# Nanobody edits against a MerR family regulator

The target was a MerR family DNA-binding transcriptional regulator from Bacillales.

Target sequence: MESIYSIAEISQKTNLSYDTIRYYGKLGLLPPTKLNDHGRREYGTIHLERLTFISHLKRTGMPLKEIETYMSLATTKQYVNCYRVLCAHKLNIEMQLKEIQASLDVVNYKIDHFYQLMEQLNLGGE

Starting nanobody, numbered sequentially along the chain: QVQLQESGGGLVQPGGSLRLSCAASGLSIRNHDISWYRQAPGKERELVATTFVFKGATQYADSVKGRFTISRDNAKNTVSLQMNSLKPEDTAVYYCNLDVVSGGDETLYWGQGTQVTVSS

Structure prediction before any mutation:
């Protein structure tokens, strides 16, 4: 059974504003939508999945223009190029994770040694 | 009642220009995205251009970039599409589309269309 969402419902599920969802639609990042009997746009499961995917790409630093390029490649069935884009982004995410871990290690070191540092400052009335 | 009326279509030679206009009534366009779509005989309707409320952004189909310009006039409650360097493949019925969000629903309003024919 296919789930159907209003713009309010899909906004709530994706944590994206109405304006963002409509903007992504006009950029061609979403599959076509249907209208109900009252002329209102209906979103489906495929739109929820697509918006969730886009949100993850954005969160991990893929620029919107690159996401547009990816979707264009997928639409024209250039799947090898789609695969290459995802592989490159995966490497970028892995680099980000490594950099964040290094930053966390520095912060943890400062926290773990905070009282020792304070004791050294108190002793070193220099 | 929301109504959209397109105008400015006609017959033009390749390389020519036309300016389409869409007049809205029953609703201010100030806070709504407005698009132009077109449909050639036997083809699916395609998005041509959009003017967004969000940051005043515009978007164009690749086939019309650099040739078409969408603009809005909130005071006149109109949206225009300036079409330059027209090609035979631009021949279609052009529709104005108003995308309205109210009460958590998104409603699409359409005009009746204006014919653009590009022919030598």
């Amino acid at each position: 059974m296919e789930s159907i969402y209003s713009i309010a419902e899909i906004s709530q599920k994706t944590n994206l504003s109405y304006d963002t969802i409509r903007y992504y639609g006009k950029l061609g990042l979403l599959p076509p939508t249907k209208l109900n009997d009252h002329g209102r746009r209906e979103y489906g499961t495929i739109h929820l999945e697509r918006l969730t995917f886009i949100s993850h790409l954005k969160r991990t630093g893929m620029p919107l223009k690159e996401i547009e390029t990816y979707m264009s490649l997928a639409t024209t069935k250039q799947y090898v190029n789609c695969y290459r884009v995802l592989c490159a982004h995966k490497l970028n995410i892995e680099m980000q994770l490594k950099e964040i871990q290094a930053s966390l290690d520095v912060v943890n070191y400062k926290i773990d040694h905070f009282y020792q540092l304070m004791e050294q400052l108190n002793l070193g009335g220099e | 009642q929301v109504q959209l009326q397109e105008s400015g279509g006609g017959l033009v030679q390749p390389g020519g220009s036309l300016r389409l206009s869409c007049a809205a009534s029953g609703l201010s366009i100030r806070n709504h995205d407005i698009s132009w779509y077109r449909q050639a005989p036997g083809k699916e309707r395609e998005l041509v251009a959009t003017t967004f409320v969000f940051k005043g952004a515009t978007q164009y189909a690749d086939s019309v970039k650099g040739r078409f310009t969408i603009s809005r006039d909130n005071a006149k409650n109109t949206v225009s599409l300036q079409m330059n360097s027209l090609k035979p493949e631009d021949t279609a019925v052009y529709y104005c589309n108003l995308d309205v969000v109210s009460g958590g629903d998104e409603t699409l309003y359409w005009g009746q269309g204006t014919q653009v024919t590009v022919s030598s």

All complexes described here were modelled, and every binding outcome is a prediction drawn from them rather than a measurement.

## CDR3 and its neighbouring loops

The first mutant, Leu108Asn in the binder's CDR3, ranked worse than the starting design. The edit replaced a hydrophobic side chain with a polar amide. Neither sequence could be placed reliably on the target, so no contact explained the difference, and Leu108 was retained.

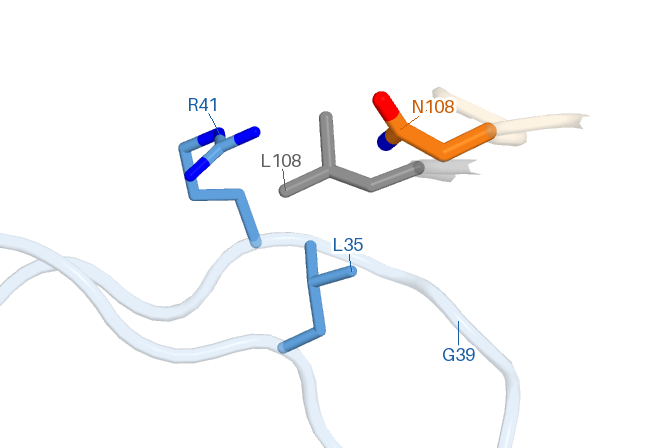
Binder edit Leu108Asn with target Leu35, Gly39 and Arg41, showing the old side chain in gray, the new one in orange and target residues in blue. Here and below, any dashes link polar atoms that lie close in one sampled model; some don't hold up in repeat predictions, and the text doesn't count them.

Ser35Asp, in CDR1, left the ranking about the same. It exchanged a small hydroxyl side chain for a negatively charged one, but the binder's position remained uncertain. The starting design stayed the best so far.

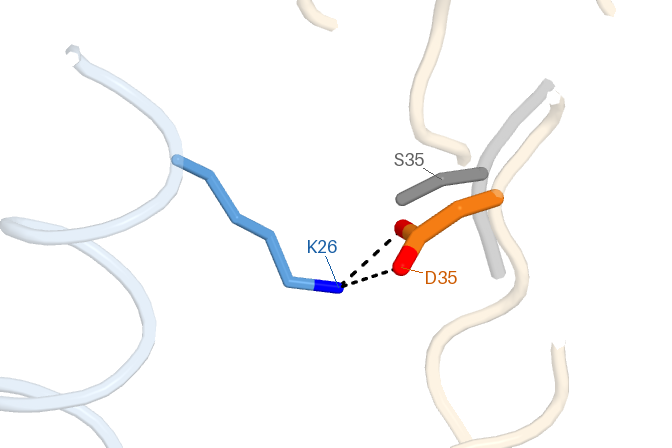
Binder edit Ser35Asp with target Lys26.

Phe52Ile/Thr107Gly, spanning CDR2 and CDR3, was disfavored by the calculation. One edit removed an aromatic ring and the other made the backbone more flexible. With no dependable model of the complex, the loss could not be traced to either, and both were dropped.

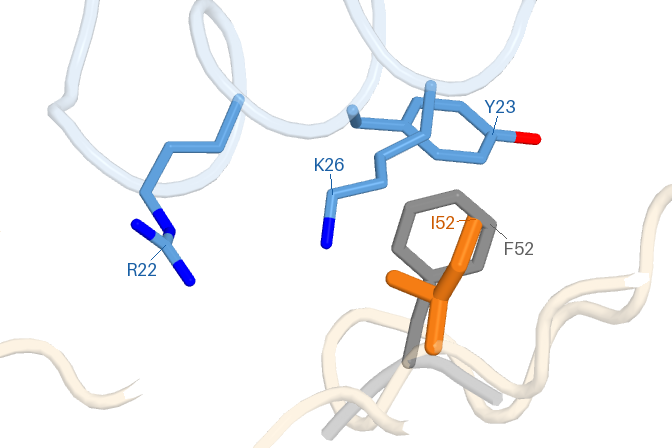
Binder edit Phe52Ile with target Arg22, Tyr23 and Lys26.

For Asp105Tyr in CDR3, the predicted effect was neutral. Trading a carboxylate for a large aromatic ring still gave no well-defined binding mode, and the edit was not kept.

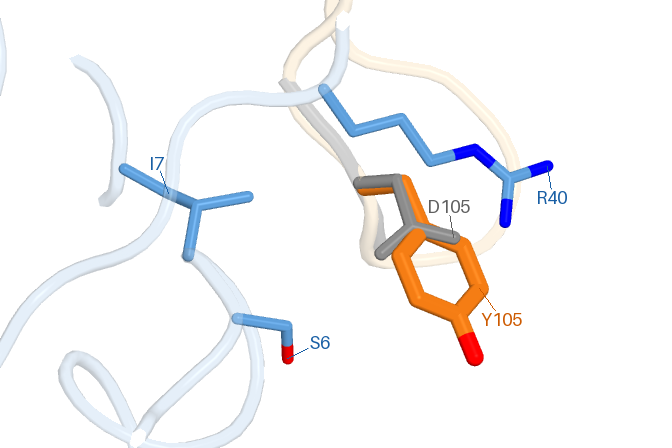
Binder edit Asp105Tyr with target Ser6, Ile7 and Arg40.

Asp105Gln, at the same position, ranked better and became the best design so far. The binder now took up a defined position, with Gln105 lying against Arg40 in a strand of the target. Loss of the negative charge was not a sufficient explanation, since tyrosine had also removed it. A flexible, neutral side chain may have fitted alongside the arginine better than either a short acid or a rigid ring.

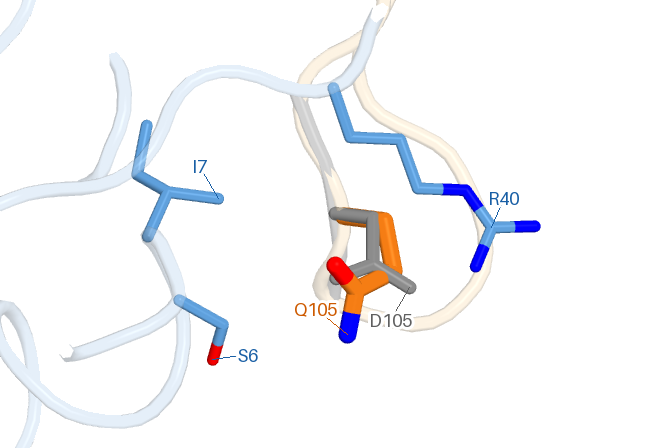
Binder edit Asp105Gln with target Ser6, Ile7 and Arg40.

Thr50Ser/Gly104Tyr, in CDR2 and CDR3, had a negative predicted effect. Beforehand, binder Thr50 had grazed target Lys26, and Gly104 had formed a main-chain hydrogen bond with target Ala8. The mutant could no longer be placed with confidence. A ring at position 104 may have obstructed the close approach of the two backbones, although the shortening of Thr50 could also have contributed. Neither edit was carried forward.

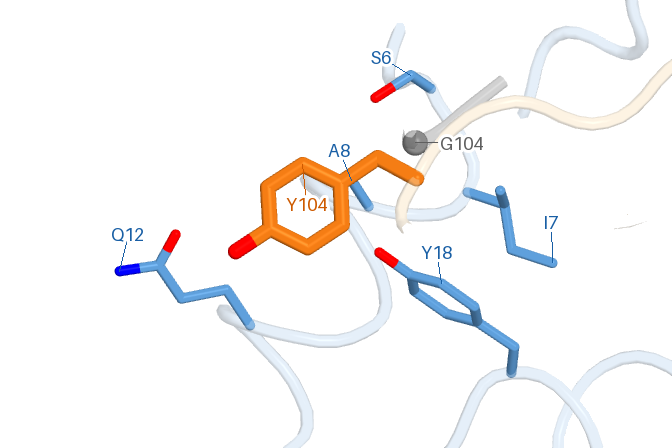
Binder edit Gly104Tyr, overlaid on the earlier design's pose, with target Ser6, Ile7, Ala8, Gln12 and Tyr18.

## Around target Arg22 and Ala8

With His32Asp in CDR1, the modelled interface improved. His32 had made no lasting contact, and Asp32 only brushed target Arg22, so most of the change lay elsewhere. Binder Asp33 came to rest against Arg22 and formed a salt bridge with it, while binder Val53 met target Asp19. Meanwhile, target Lys26 lost a hydrogen bond from binder Tyr37 and its contact with binder Leu47. The added negative charge plausibly drew CDR1 toward the arginine. Asp32 joined Gln105 in the best design so far.

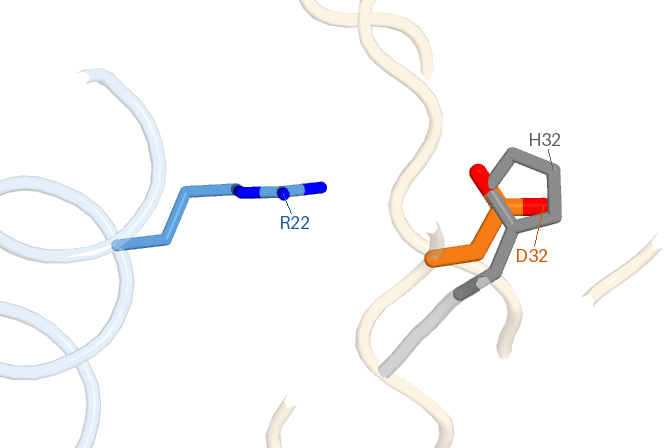
Binder edit His32Asp with target Arg22.

Gly104Trp, in CDR3, was strongly disfavored and was discarded. The model that had held the glycine's backbone hydrogen bond to target Ala8 gave way to an uncertain placement. This edit was made alone, so it showed that a large ring at position 104 was enough to cause the loss. Together with the tyrosine mutant, it suggested that there was little room for a side chain where the loop met the target helix.

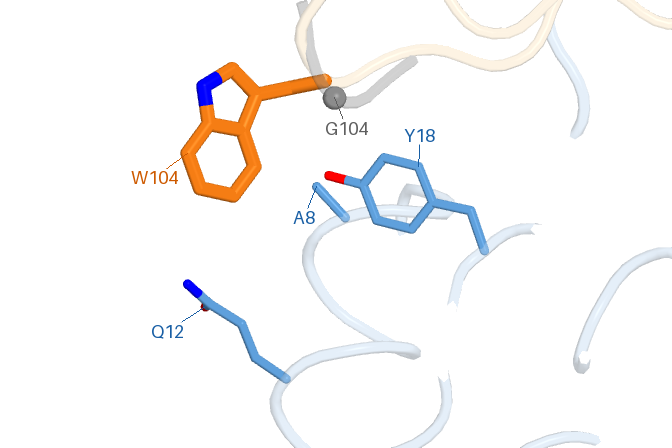
Binder edit Gly104Trp with target Ala8, Gln12 and Tyr18.

## The CDR2 aromatics and binder position 108

The calculation made little distinction between Phe52Leu, in CDR2, and the best design so far. Leucine sat against target Tyr23 and Lys26 just as phenylalanine had, although binder Asp33 and Asp99 lost their packing against target Arg22. An aromatic ring therefore appeared dispensable here. The earlier loss with isoleucine might have reflected its different branching or the accompanying Thr107Gly edit. Phe52 stayed in place.

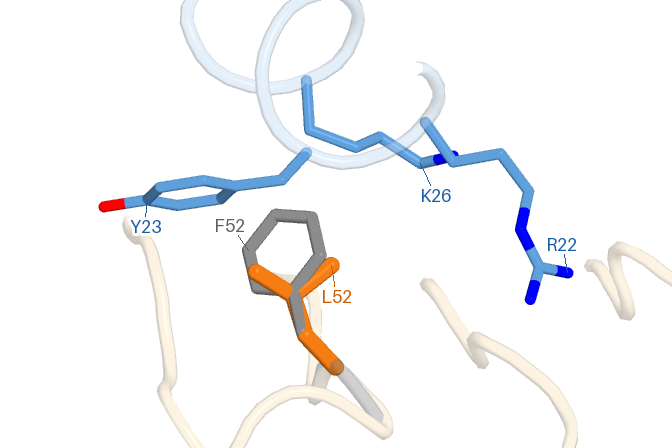
Binder edit Phe52Leu with target Arg22, Tyr23 and Lys26.

Phe54Ile/Thr107Pro, in CDR2 and CDR3, ranked far worse. Binder Phe54 had covered Asp19, Thr20 and Tyr23 on a target helix, whereas Thr107 had only skimmed target His38, Gly39 and Arg40. The mutant had no reliable binding mode. Isoleucine may have been unable to replace the ring's broad surface, and proline may have distorted CDR3 beside the target strand. The two effects could not be separated, and both edits were set aside.

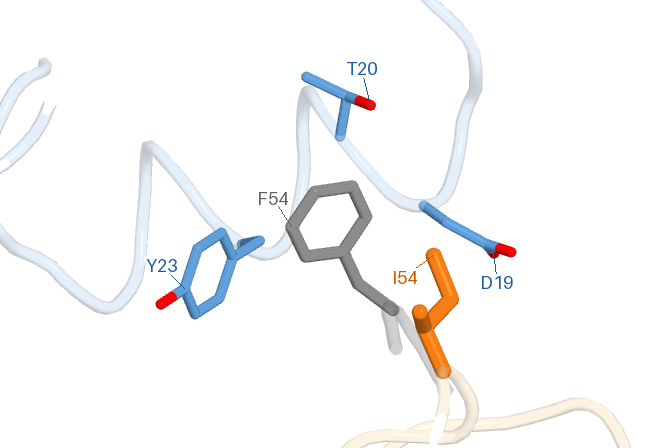
Binder edit Phe54Ile, overlaid on the earlier design's pose, with target Asp19, Thr20 and Tyr23.

The modelled interface deteriorated sharply with Leu108Thr in CDR3. Leucine had nestled against target Leu35 and Arg41 while its backbone hydrogen-bonded to that of Gly39. Threonine kept the Leu35 contact and the backbone bond, but replaced the packing against Arg41 with a hydrogen bond. Elsewhere, binder Tyr37 and Asn97 gained hydrogen bonds to target Lys26, while Asp33 lost its packing and salt bridge with target Arg22 and Val53 left target Asp19.

The new hydrogen bonds evidently did not compensate. Like the asparagine mutant, this one suggested that position 108 needed a nonpolar side chain to cover Leu35 and the hydrocarbon portion of Arg41. The edit was not kept.

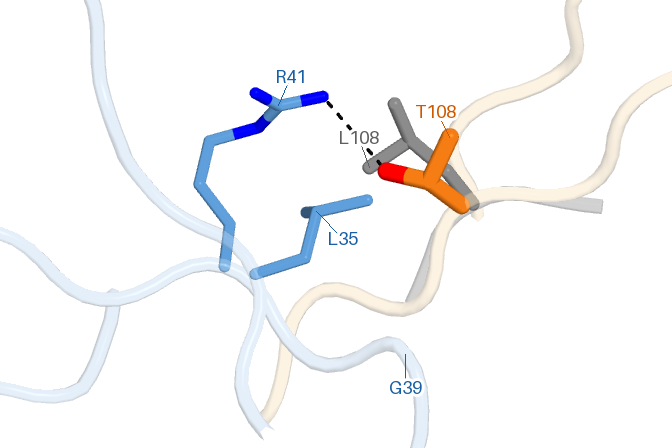
Binder edit Leu108Thr with target Leu35, Gly39 and Arg41.

Ala57Leu/Leu108Ile, in CDR2 and CDR3, was favored by the calculation. Binder Ala57 had only just reached target Tyr23, whereas the longer Leu57 lay against both Tyr23 and Lys26. Ile108 preserved leucine's contacts with target Leu35 and Arg41, as well as the backbone bond to Gly39. The added nonpolar contact at position 57 was a plausible source of the gain, but neither edit was tested alone. Both entered the best design so far.

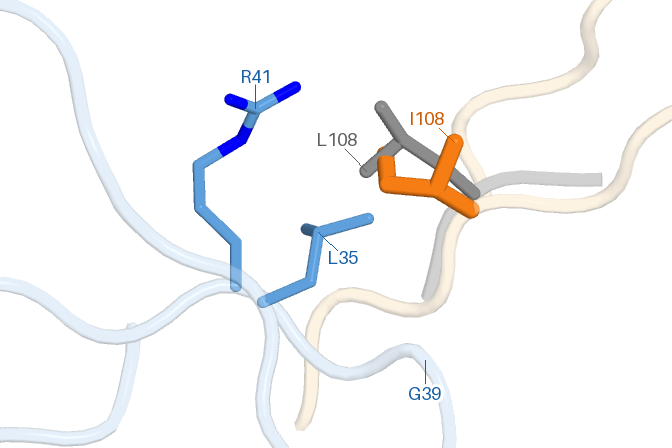
Binder edit Leu108Ile with target Leu35, Gly39 and Arg41.

## The CDRs and the target's helical face

The predicted effect of Ile34Met/Thr58Ile, in CDR1 and CDR2, was positive. Neither position touched the target consistently before or after the change, so direct contacts did not explain the result. Nearby, binder Asp32 formed a salt bridge with target Arg22, and Gln59 settled against target Lys26. Asp32 also moved close to the like charge of target Asp19, a possible cost. The edits may have acted indirectly by adjusting how the loops sat, and they were carried forward together.

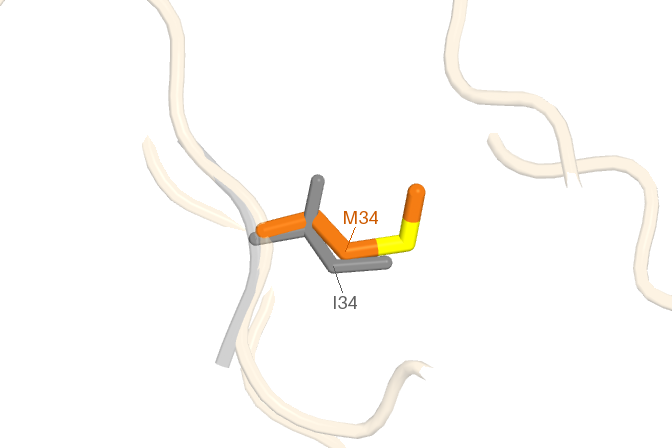
Binder edit Ile34Met, with no target residue near enough to be drawn.

Phe54Lys/Lys55Met, both in CDR2, ranked worse. Of Phe54's partners on the target, Lys54 kept Asp19 but lost Thr20 and Tyr23. Met55 retained the old lysine's contact with Tyr23 and added one with Asp19. Binder Leu47 regained contact with target Lys26, and Asp99 formed a salt bridge with it. Asp32 moved away from target Asp19, but both it and Asp33 lost their salt bridges to target Arg22.

The loss of aromatic coverage and of those CDR1 charge pairs probably outweighed the gains. This reading agreed with the earlier Phe54Ile mutant, though neither isolated position 54. The best design so far was unchanged.

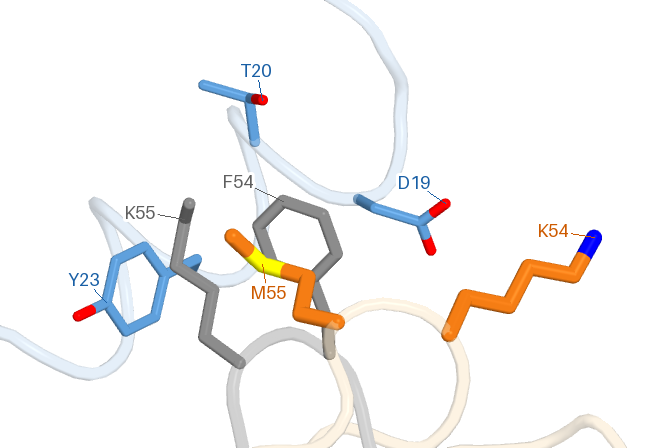
Binder edits Phe54Lys/Lys55Met with target Asp19, Thr20 and Tyr23.

Leu57Trp/Val101Trp, in CDR2 and CDR3, had a strongly negative predicted effect. Binder Leu57 had rested on target Tyr23 and Lys26, and Val101 had fitted among target Ile7, Tyr18 and Arg22. With both tryptophans, the complex could not be modelled with confidence. One or both rings were probably too large for sites that aliphatic side chains already occupied. Neither edit was retained.

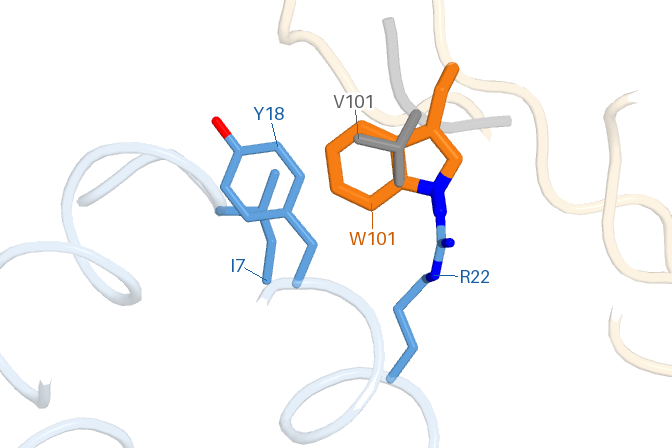
Binder edit Val101Trp with target Ile7, Tyr18 and Arg22.

## The resulting complex

The best design overall carried His32Asp/Ile34Met/Ala57Leu/Thr58Ile/Asp105Gln/Leu108Ile. It ranked far better than the starting nanobody, and its interface was predicted with confidence.

Final sequence: QVQLQESGGGLVQPGGSLRLSCAASGLSIRNDDMSWYRQAPGKERELVATTFVFKGLIQYADSVKGRFTISRDNAKNTVSLQMNSLKPEDTAVYYCNLDVVSGGQETIYWGQGTQVTVSS

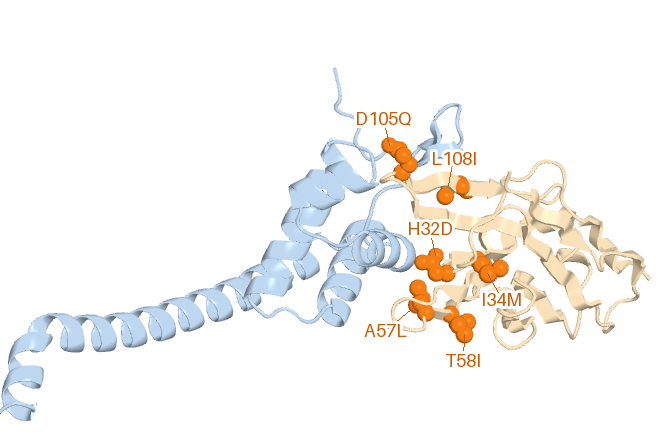
The whole final complex, with the target in pale blue, the binder in pale orange and side chains that differ from the start as orange spheres.

## What the predictions favored against this target

The predictions favored acidic binder residues around the target's basic side chains. In the final model, Asp32, Asp33 and Asp99 formed salt bridges with target Arg22. Asp33 also paired with target Lys26, and Asp99 and Glu106 with target Arg41. Acid was not favored everywhere: it brought no gain at binder position 35, and neutral glutamine was preferred at 105, beside target Arg40.

The target helix bearing Tyr23 and Lys26 was best matched by a largely nonpolar CDR2 surface. This comprised phenylalanine or leucine at 52, phenylalanine at 54 and leucine at 57, supported by Thr50, Lys55 and Gln59. Met34 and Ile58 were favored as a pair without touching the target.

In CDR3, the preferred arrangement had a compact valine at 101, glycine at 104 and leucine or isoleucine at 108. The backbones of binder Gly104, Glu106 and Ile108 hydrogen-bonded to those of target Ala8, Arg41 and Gly39, respectively.

The clearest changes to avoid were a bulky ring at 104 and a polar side chain at 108. Replacing Phe54, placing glycine or proline at 107, and introducing tryptophan at 57 and 101 were also disfavored, although that evidence came only from paired edits.